Researcher: The target is a carbonic anhydrase from Alphaproteobacteria: MSAIDSLIEGYRAFRTGTYRQNEERYRALASRMQKPKALIIACCDSRADPAMVFSADPGELFVVRNVANLVPPYEPDTHYHGTSAAIEFGVTGLGIADVIVMGHARCGGIEALYESDHGNPPKGEFVSGWMSLAQGVAEDVRKTHAHLDRDAMLRQMEQRAVLSSLEMLRTFPFIREREADGRVRLHGWFYGIGSGVLSVYDRTHDRFIDVPDKD

The starting minibinder is: GLEEAKRILERQGLVVIRRGDELPVRSPLSPSDPQAEMAASYTYYYAQYLAHKFNLDVEAEGLTTYLRVKQ

Computed backbone of the complex, before any changes:
Amino acid sequence: MSAIDSLIEGYRAFRTGTYRQNEERYRALASRMQKPKALIIACCDSRADPAMVFSADPGELFVVRNVANLVPPYEPDTHYHGTSAAIEFGVTGLGIADVIVMGHARCGGIEALYESDHGNPPKGEFVSGWMSLAQGVAEDVRKTHAHLDRDAMLRQMEQRAVLSSLEMLRTFPFIREREADGRVRLHGWFYGIGSGVLSVYDRTHDRFIDVPDKD
Amino acid sequence: GLEEAKRILERQGLVVIRRGDELPVRSPLSPSDPQAEMAASYTYYYAQYLAHKFNLDVEAEGLTTYLRVKQ
Repeated sequence: MSAIDSLIEGYRAFRTGTYRQNEERYRALASRMQKPKALIIACCDSRADPAMVFSADPGELFVVRNVANLVPPYEPDTHYHGTSAAIEFGVTGLGIADVIVMGHARCGGIEALYESDHGNPPKGEFVSGWMSLAQGVAEDVRKTHAHLDRDAMLRQMEQRAVLSSLEMLRTFPFIREREADGRVRLHGWFYGIGSGVLSVYDRTHDRFIDVPDKD
Repeated sequence: GLEEAKRILERQGLVVIRRGDELPVRSPLSPSDPQAEMAASYTYYYAQYLAHKFNLDVEAEGLTTYLRVKQ
């Protein structure tokens, strides 16, 4: 069975099962403007899909995915800014109050950045240019964590890239304005694709704290 | 260069005064403002991005971030 045939079979199972069992709900979603609970900026990595990780129903999340869950700075020009446009639409258009940057363990984009920072630049015009958004993170980690082995450095880079993306969100005037008066809250989350564990950034102690299985 | 970085930072509402080969950058907030440290944090990260983009040095000191021409 080809990958395409497998996807079509998955669609048929959805259409004849899940959709039919929830048809009223799906029709209601289509009849009005969406009201997602949160905006999530996450990686394209197939193991880190927010709808899967959070067991979300349709309509619950407004999701932007890109390589390494990066946020570019506010640059409203004539260039194509897909991540920035989604942030604007979600925050100012849909009124979403909670904006999450979710990083993950074993991120291929962060690995590419690490290799480039250590003399092994990746081939590919778009990935290398995109990852340069986090070049400062790579430099800071190399300076402050030079004693760590490769895997530990990668982990620091993965987590610090989440923090860098949070600060890049603050370059957007409509984010700063809304955060200052409490209409928007920013969150840094980290997902362990091997362990399944979610961690939440604690700014007071400057560390990610695991979410326990039970309160 | 520094002039390009200065224009970009000013569009973001940051206070920037060029002094020769360096560019001190601060938020417009009073140092006693409860948000002053957070504003300094995002200022530093933005300056890091600009430093890489324009091949400058960046250094933070208190609530001020400095962009400098590389020696």

Modeller: All structures and binding outcomes here are computed predictions, not assay measurements.

Researcher: True or false: compared with the starting binder, M38I changes binding very little.

Modeller: True, as predicted. Met38, in the binder's second helix, rests against the target's Arg170, and isoleucine does the same, so either hydrophobic side chain seems adequate. The starting design remains the current lead.

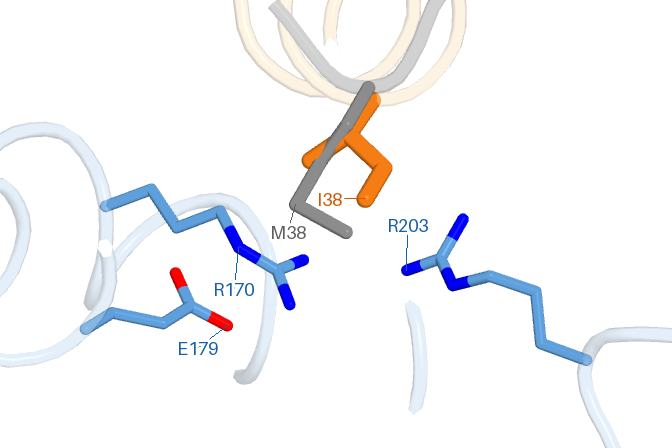
M38I is shown with the old side chain gray, the new one orange, and target residues Arg170, Glu179 and Arg203 blue. In every panel, a dashed line is a polar contact in that particular model; the text follows the consensus of the predictions, so the two can differ.

Researcher: Y45T: keep or toss, binding-wise?

Modeller: Keep; predicted binding improves. Tyr45, also in the second helix, lies against the target's Ser164 and Glu167. Threonine keeps Glu167 and trades Ser164 for Met168, which suggests that a compact side chain fits this spot more comfortably. This variant becomes the current lead.

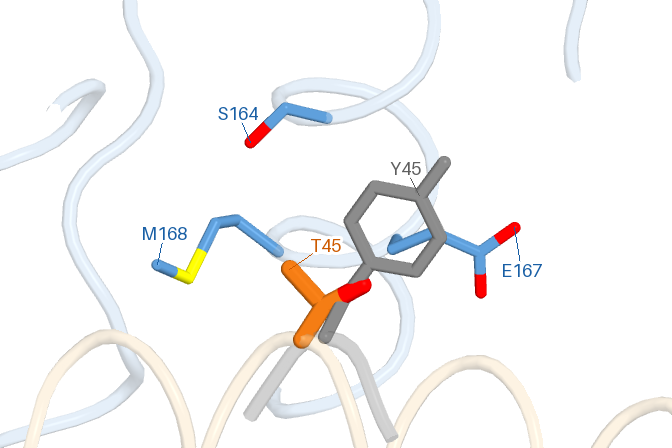
Y45T is shown with target residues Ser164, Glu167 and Met168.

Researcher: Is binding diminished in the Y42E variant?

Modeller: Yes, greatly diminished in the prediction. The binder's Tyr42, in the second helix, sits against the target's Glu167, Arg170 and Arg176, with a backbone hydrogen bond to Glu167 and another hydrogen bond to Arg176. Glutamate yields no reliable bound arrangement. It might seem suited to the arginines, but it removes the broad ring and may repel Glu167. Tyrosine stays.

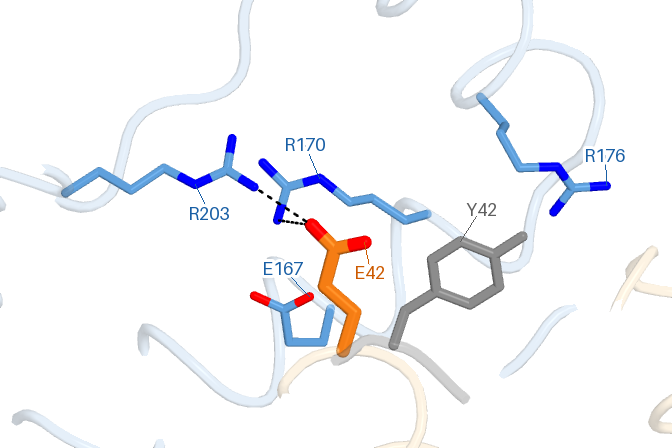
Y42E is shown with target residues Glu167, Arg170, Arg176 and Arg203.

Researcher: Does the H52Q variant hold on to the target more tightly?

Modeller: Seemingly not; its predicted grip loosens sharply. His52, further along the same helix, touches the target's Gln135. With glutamine the binder cannot be placed with confidence, so I can only suggest that a flexible amide is a poor substitute for the ring. Histidine stays.

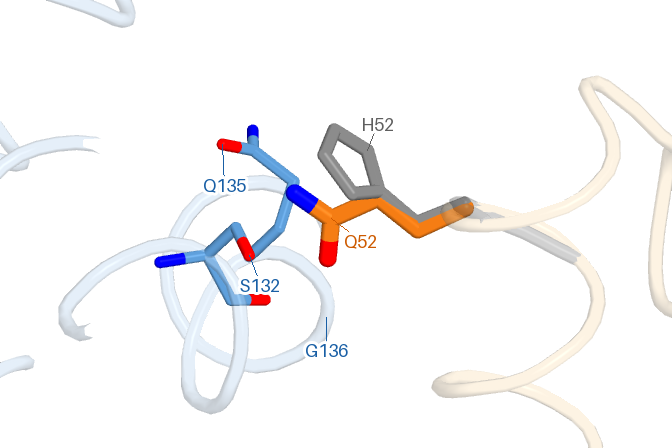
H52Q is laid onto the earlier design's pose, with target residues Ser132, Gln135 and Gly136.

Researcher: Is the M38W variant a weaker or stronger partner for the target?

Modeller: Weaker, it appears from the prediction. Tryptophan keeps methionine's contact with the target's Arg170, reaches Arg176 and Glu179, and hydrogen-bonds to Glu179. These contacts don't explain the decline, but they show that touching more of the target need not help. The current lead keeps Met38.

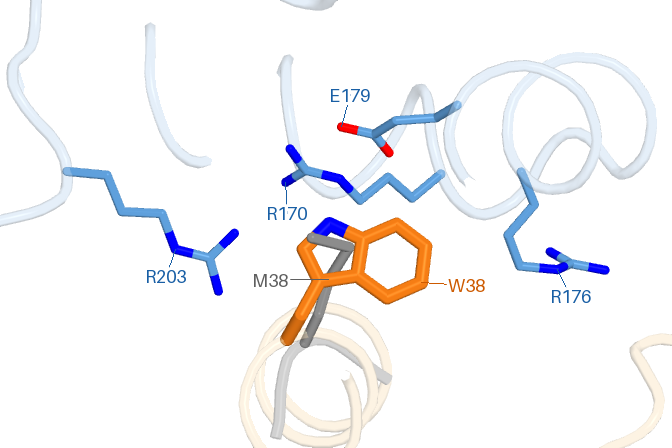
M38W is shown with target residues Arg170, Arg176, Glu179 and Arg203.

Researcher: True or false: compared with the current lead, Q48L changes binding very little.

Modeller: False; computed binding deteriorates. Gln48, in the binder's second helix, lies over the target's Gly136 and hydrogen-bonds to Asp140. The leucine variant's placement is uncertain, but its hydrocarbon side chain cannot make that bond, which is a plausible cause. Glutamine stays.

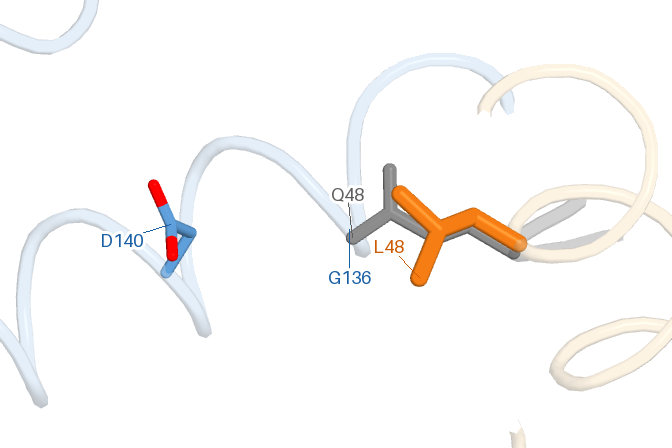
Q48L is shown with target residues Gly136 and Asp140.

Researcher: Y42D: keep or toss?

Modeller: Toss; predicted binding worsens severely. No dependable complex emerges to replace tyrosine's contacts with the target's Glu167, Arg170 and Arg176. Like glutamate, aspartate is acidic and lacks a ring, so these two mutations cannot separate the effect of charge from that of shape.

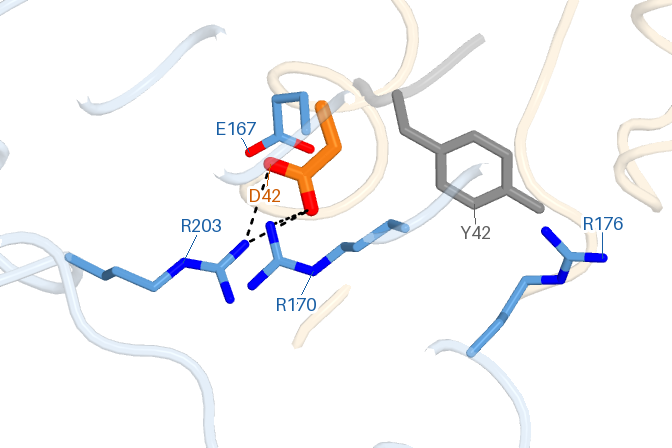
Y42D is shown with target residues Glu167, Arg170, Arg176 and Arg203.

Researcher: Is binding diminished in the H52S variant?

Modeller: Yes, modelled binding is diminished, though less than with glutamine. Serine touches the target's Gln135 as histidine does, so the contacts offer no clear explanation. Both replacements lack the ring, which may supply a useful shape. The binder keeps His52.

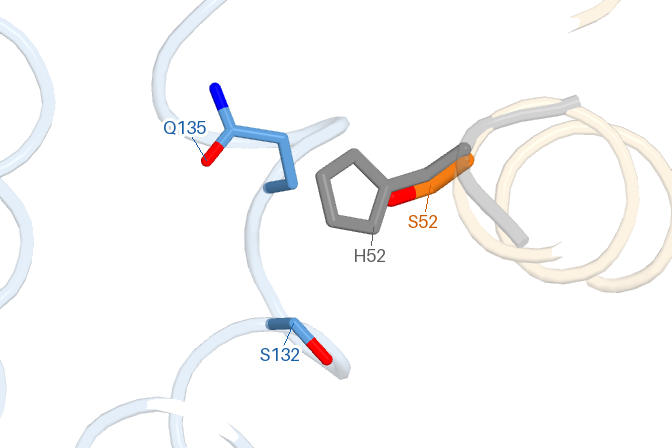
H52S is shown with target residues Ser132 and Gln135.

Researcher: Does the Y42Q variant hold on more tightly?

Modeller: Seemingly not; its computed grip is far looser. Tyrosine's seat against the target's Glu167, Arg170 and Arg176 again gives way to an uncertain placement. Glutamine is neutral, so negative charge cannot account for all the losses here, and the missing aromatic ring is the likelier common cause. The current lead is unchanged.

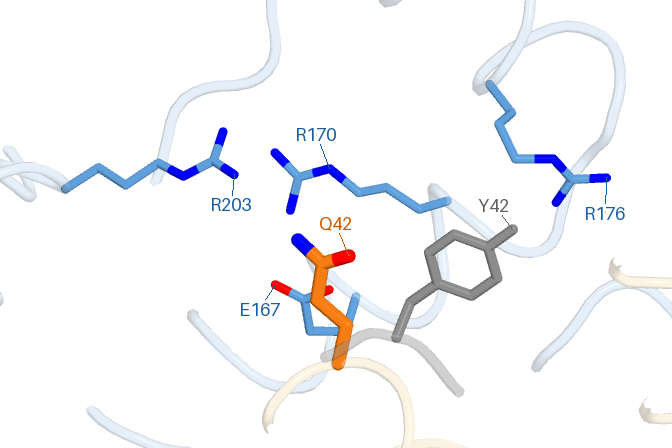
Y42Q is shown with target residues Glu167, Arg170, Arg176 and Arg203.

Researcher: Is the S41R variant a weaker or stronger partner?

Modeller: Stronger, by prediction. Ser41, in the binder's second helix, hydrogen-bonds to the target's Glu167. Arginine lies along that glutamate, forms a salt bridge with it and reaches the target's Arg203. Its positive charge comes close to those of the target's Arg170 and Arg203, but the salt bridge and added packing apparently outweigh any repulsion. S41R joins Y45T in the current lead.

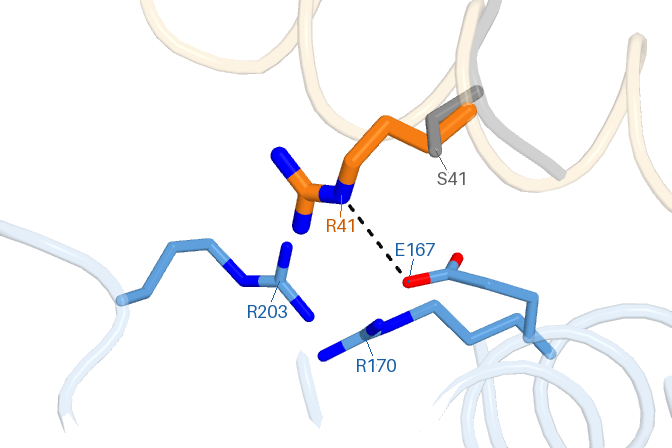
S41R is shown with target residues Glu167, Arg170 and Arg203.

Researcher: True or false: Q12N makes very little difference to the current lead's binding.

Modeller: False; binding is predicted to deteriorate. Gln12, in the binder's first helix, only grazes the target's Tyr74, Thr171 and Arg176, and so does asparagine, leaving the decline unexplained. In the starting design, glutamine hydrogen-bonds to the target's Arg176 and the backbone of Thr171, so its longer reach may matter. It stays.

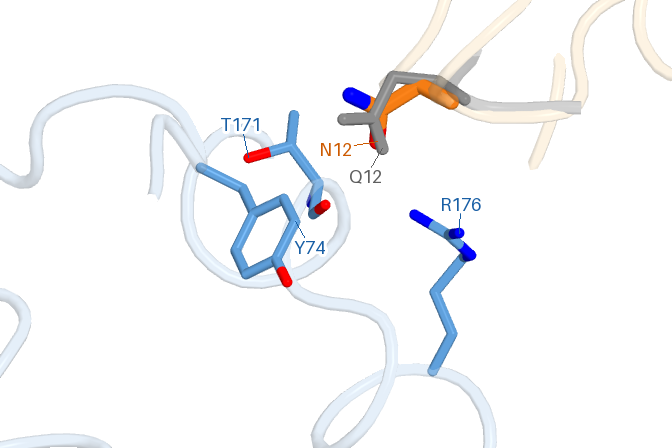
Q12N is shown with target residues Tyr74, Thr171 and Arg176.

Researcher: Y49I: keep or toss, as far as binding goes?

Modeller: Toss; expected binding is much worse. Tyr49, in the binder's second helix, nestles against the target's Pro73, Leu133 and Met168 and hydrogen-bonds to Glu75. Isoleucine preserves the hydrophobic contacts but loses that bond, and the binder's Lys53 loses its salt bridge to Glu75 too. The binder's Gln12 gains a hydrogen bond to the target's Tyr74 backbone, and the binder's Tyr46 now meets the target's Met168, but these apparently cannot make up for releasing Glu75.

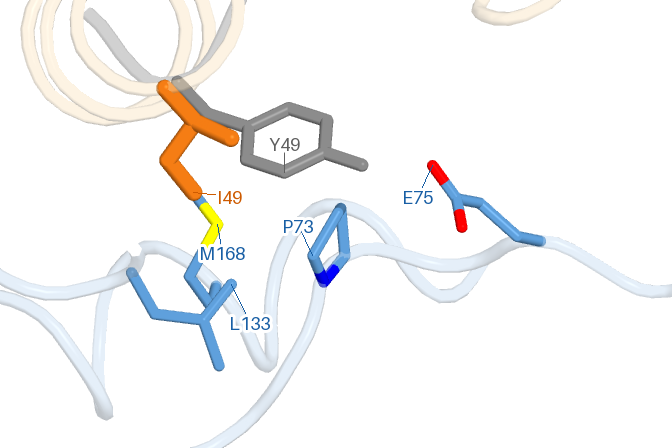
Y49I is shown with target residues Pro73, Glu75, Leu133 and Met168.

Researcher: Is binding diminished in the T45W variant?

Modeller: Yes, predicted binding falls steeply. Where threonine meets the target's Glu167 and Met168, tryptophan meets Gly136, Val137, Arg160, Leu163 and Ser164 and hydrogen-bonds to Asp140. The binder shifts: its Arg41 loses both packing and salt bridge with the target's Glu167, its Met38 leaves the target's Arg170 for Arg203 and Asp206, and its Gln12 settles against the target's Thr171. The bulky ring seems to find room at its neighbours' expense, so threonine stays.

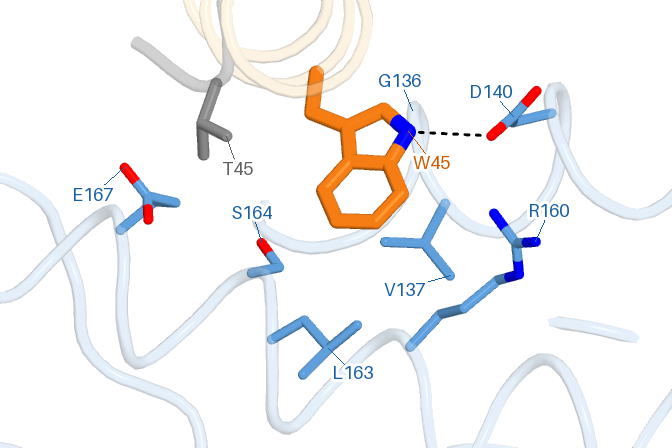
T45W is shown with target residues Gly136, Val137, Asp140, Arg160, Leu163, Ser164 and Glu167.

Researcher: Does the Q12G variant hold on to the target more tightly?

Modeller: Seemingly not; its modelled grip loosens drastically. Glutamine only brushes the target's Tyr74, Thr171 and Arg176, yet glycine leaves no trustworthy binding position. Such light contacts hardly explain so large a loss. Glycine removes any side-chain hydrogen bonding and may also destabilize the first helix. The binder keeps Gln12.

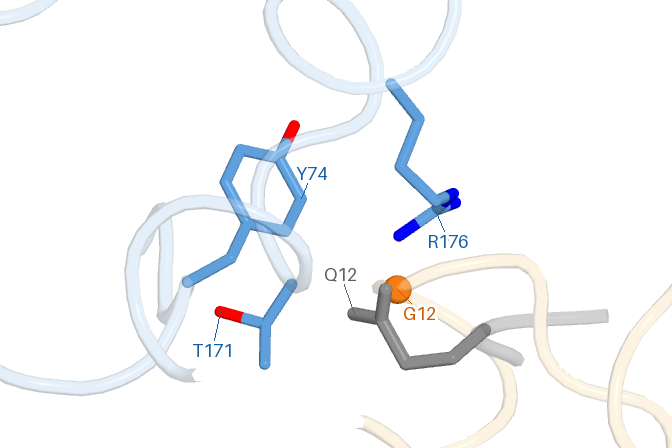
Q12G is shown with target residues Tyr74, Thr171 and Arg176.

Researcher: Is the Y42W variant a weaker or stronger partner for the target?

Modeller: Stronger, the prediction suggests. Tryptophan retains the backbone hydrogen bond to the target's Glu167 and the packing against Glu167, Arg170 and Arg176, and adds Thr171. Elsewhere, the binder's Tyr49 and His52 lose touch with the target's Met168 and Gln135, respectively. The broader aromatic surface seems to more than compensate, consistent with the poor showing of the ringless replacements. Y42W enters the current lead.

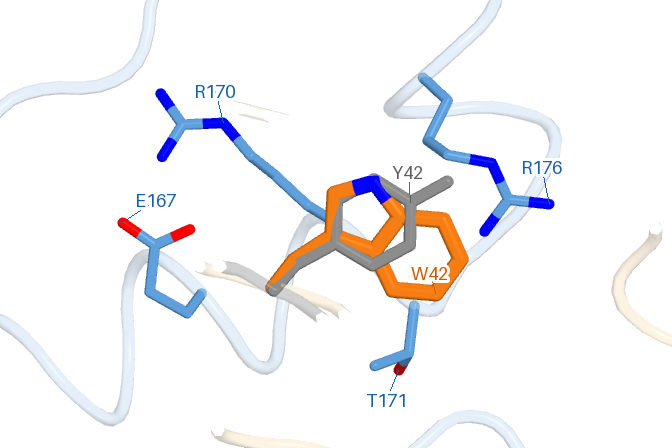
Y42W is shown with target residues Glu167, Arg170, Thr171 and Arg176.

Researcher: Which design is best overall?

Modeller: S41R+Y42W+Y45T, which is predicted to bind far better than the start and has a confidently modelled interface. Its sequence is: GLEEAKRILERQGLVVIRRGDELPVRSPLSPSDPQAEMAARWTYTYAQYLAHKFNLDVEAEGLTTYLRVKQ

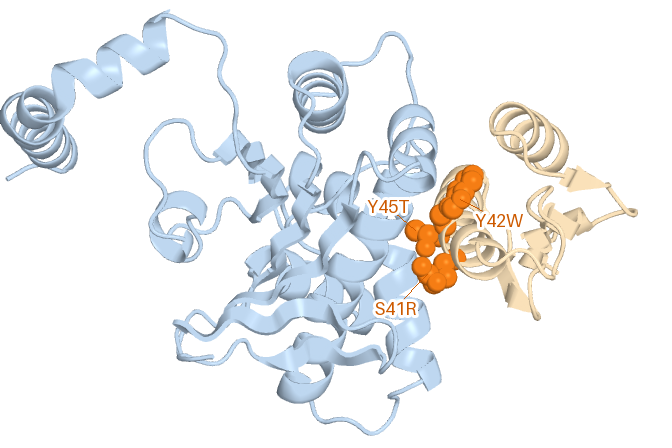
The whole final complex is shown with the target pale blue, the binder pale orange, and the side chains changed by S41R+Y42W+Y45T as orange spheres.

Researcher: What does this target want from a binder?

Modeller: The predictions favor an interface carried mainly by the binder's second helix. Around the target's Glu167, they favor arginine at binder position 41 for a salt bridge, a large aromatic at 42, preferably tryptophan, and compact threonine at 45. Methionine or isoleucine at 38 suffices against the target's Arg170.

Further along, they favor glutamine at 48 to hydrogen-bond with the target's Asp140, and tyrosine at 49 to cover the target's Pro73 and Leu133 while bonding to Glu75. Histidine is preferred at 52, where it finally rests against the target's Ser132. In the first helix, glutamine is preferred at 12, where it ends up hydrogen-bonded to the target's Arg176 and Thr171 backbone. The binder's Tyr44, Tyr46 and Lys53 also engage the target, at Asp140, at Pro73 and Thr171, and at Glu75, respectively, though no variant tests them.

The predictions argue against acids or glutamine at 42, tryptophan at 38 or 45, aliphatic replacements that give up the hydrogen bonds at 48 and 49, glutamine or serine at 52, and asparagine or glycine at 12.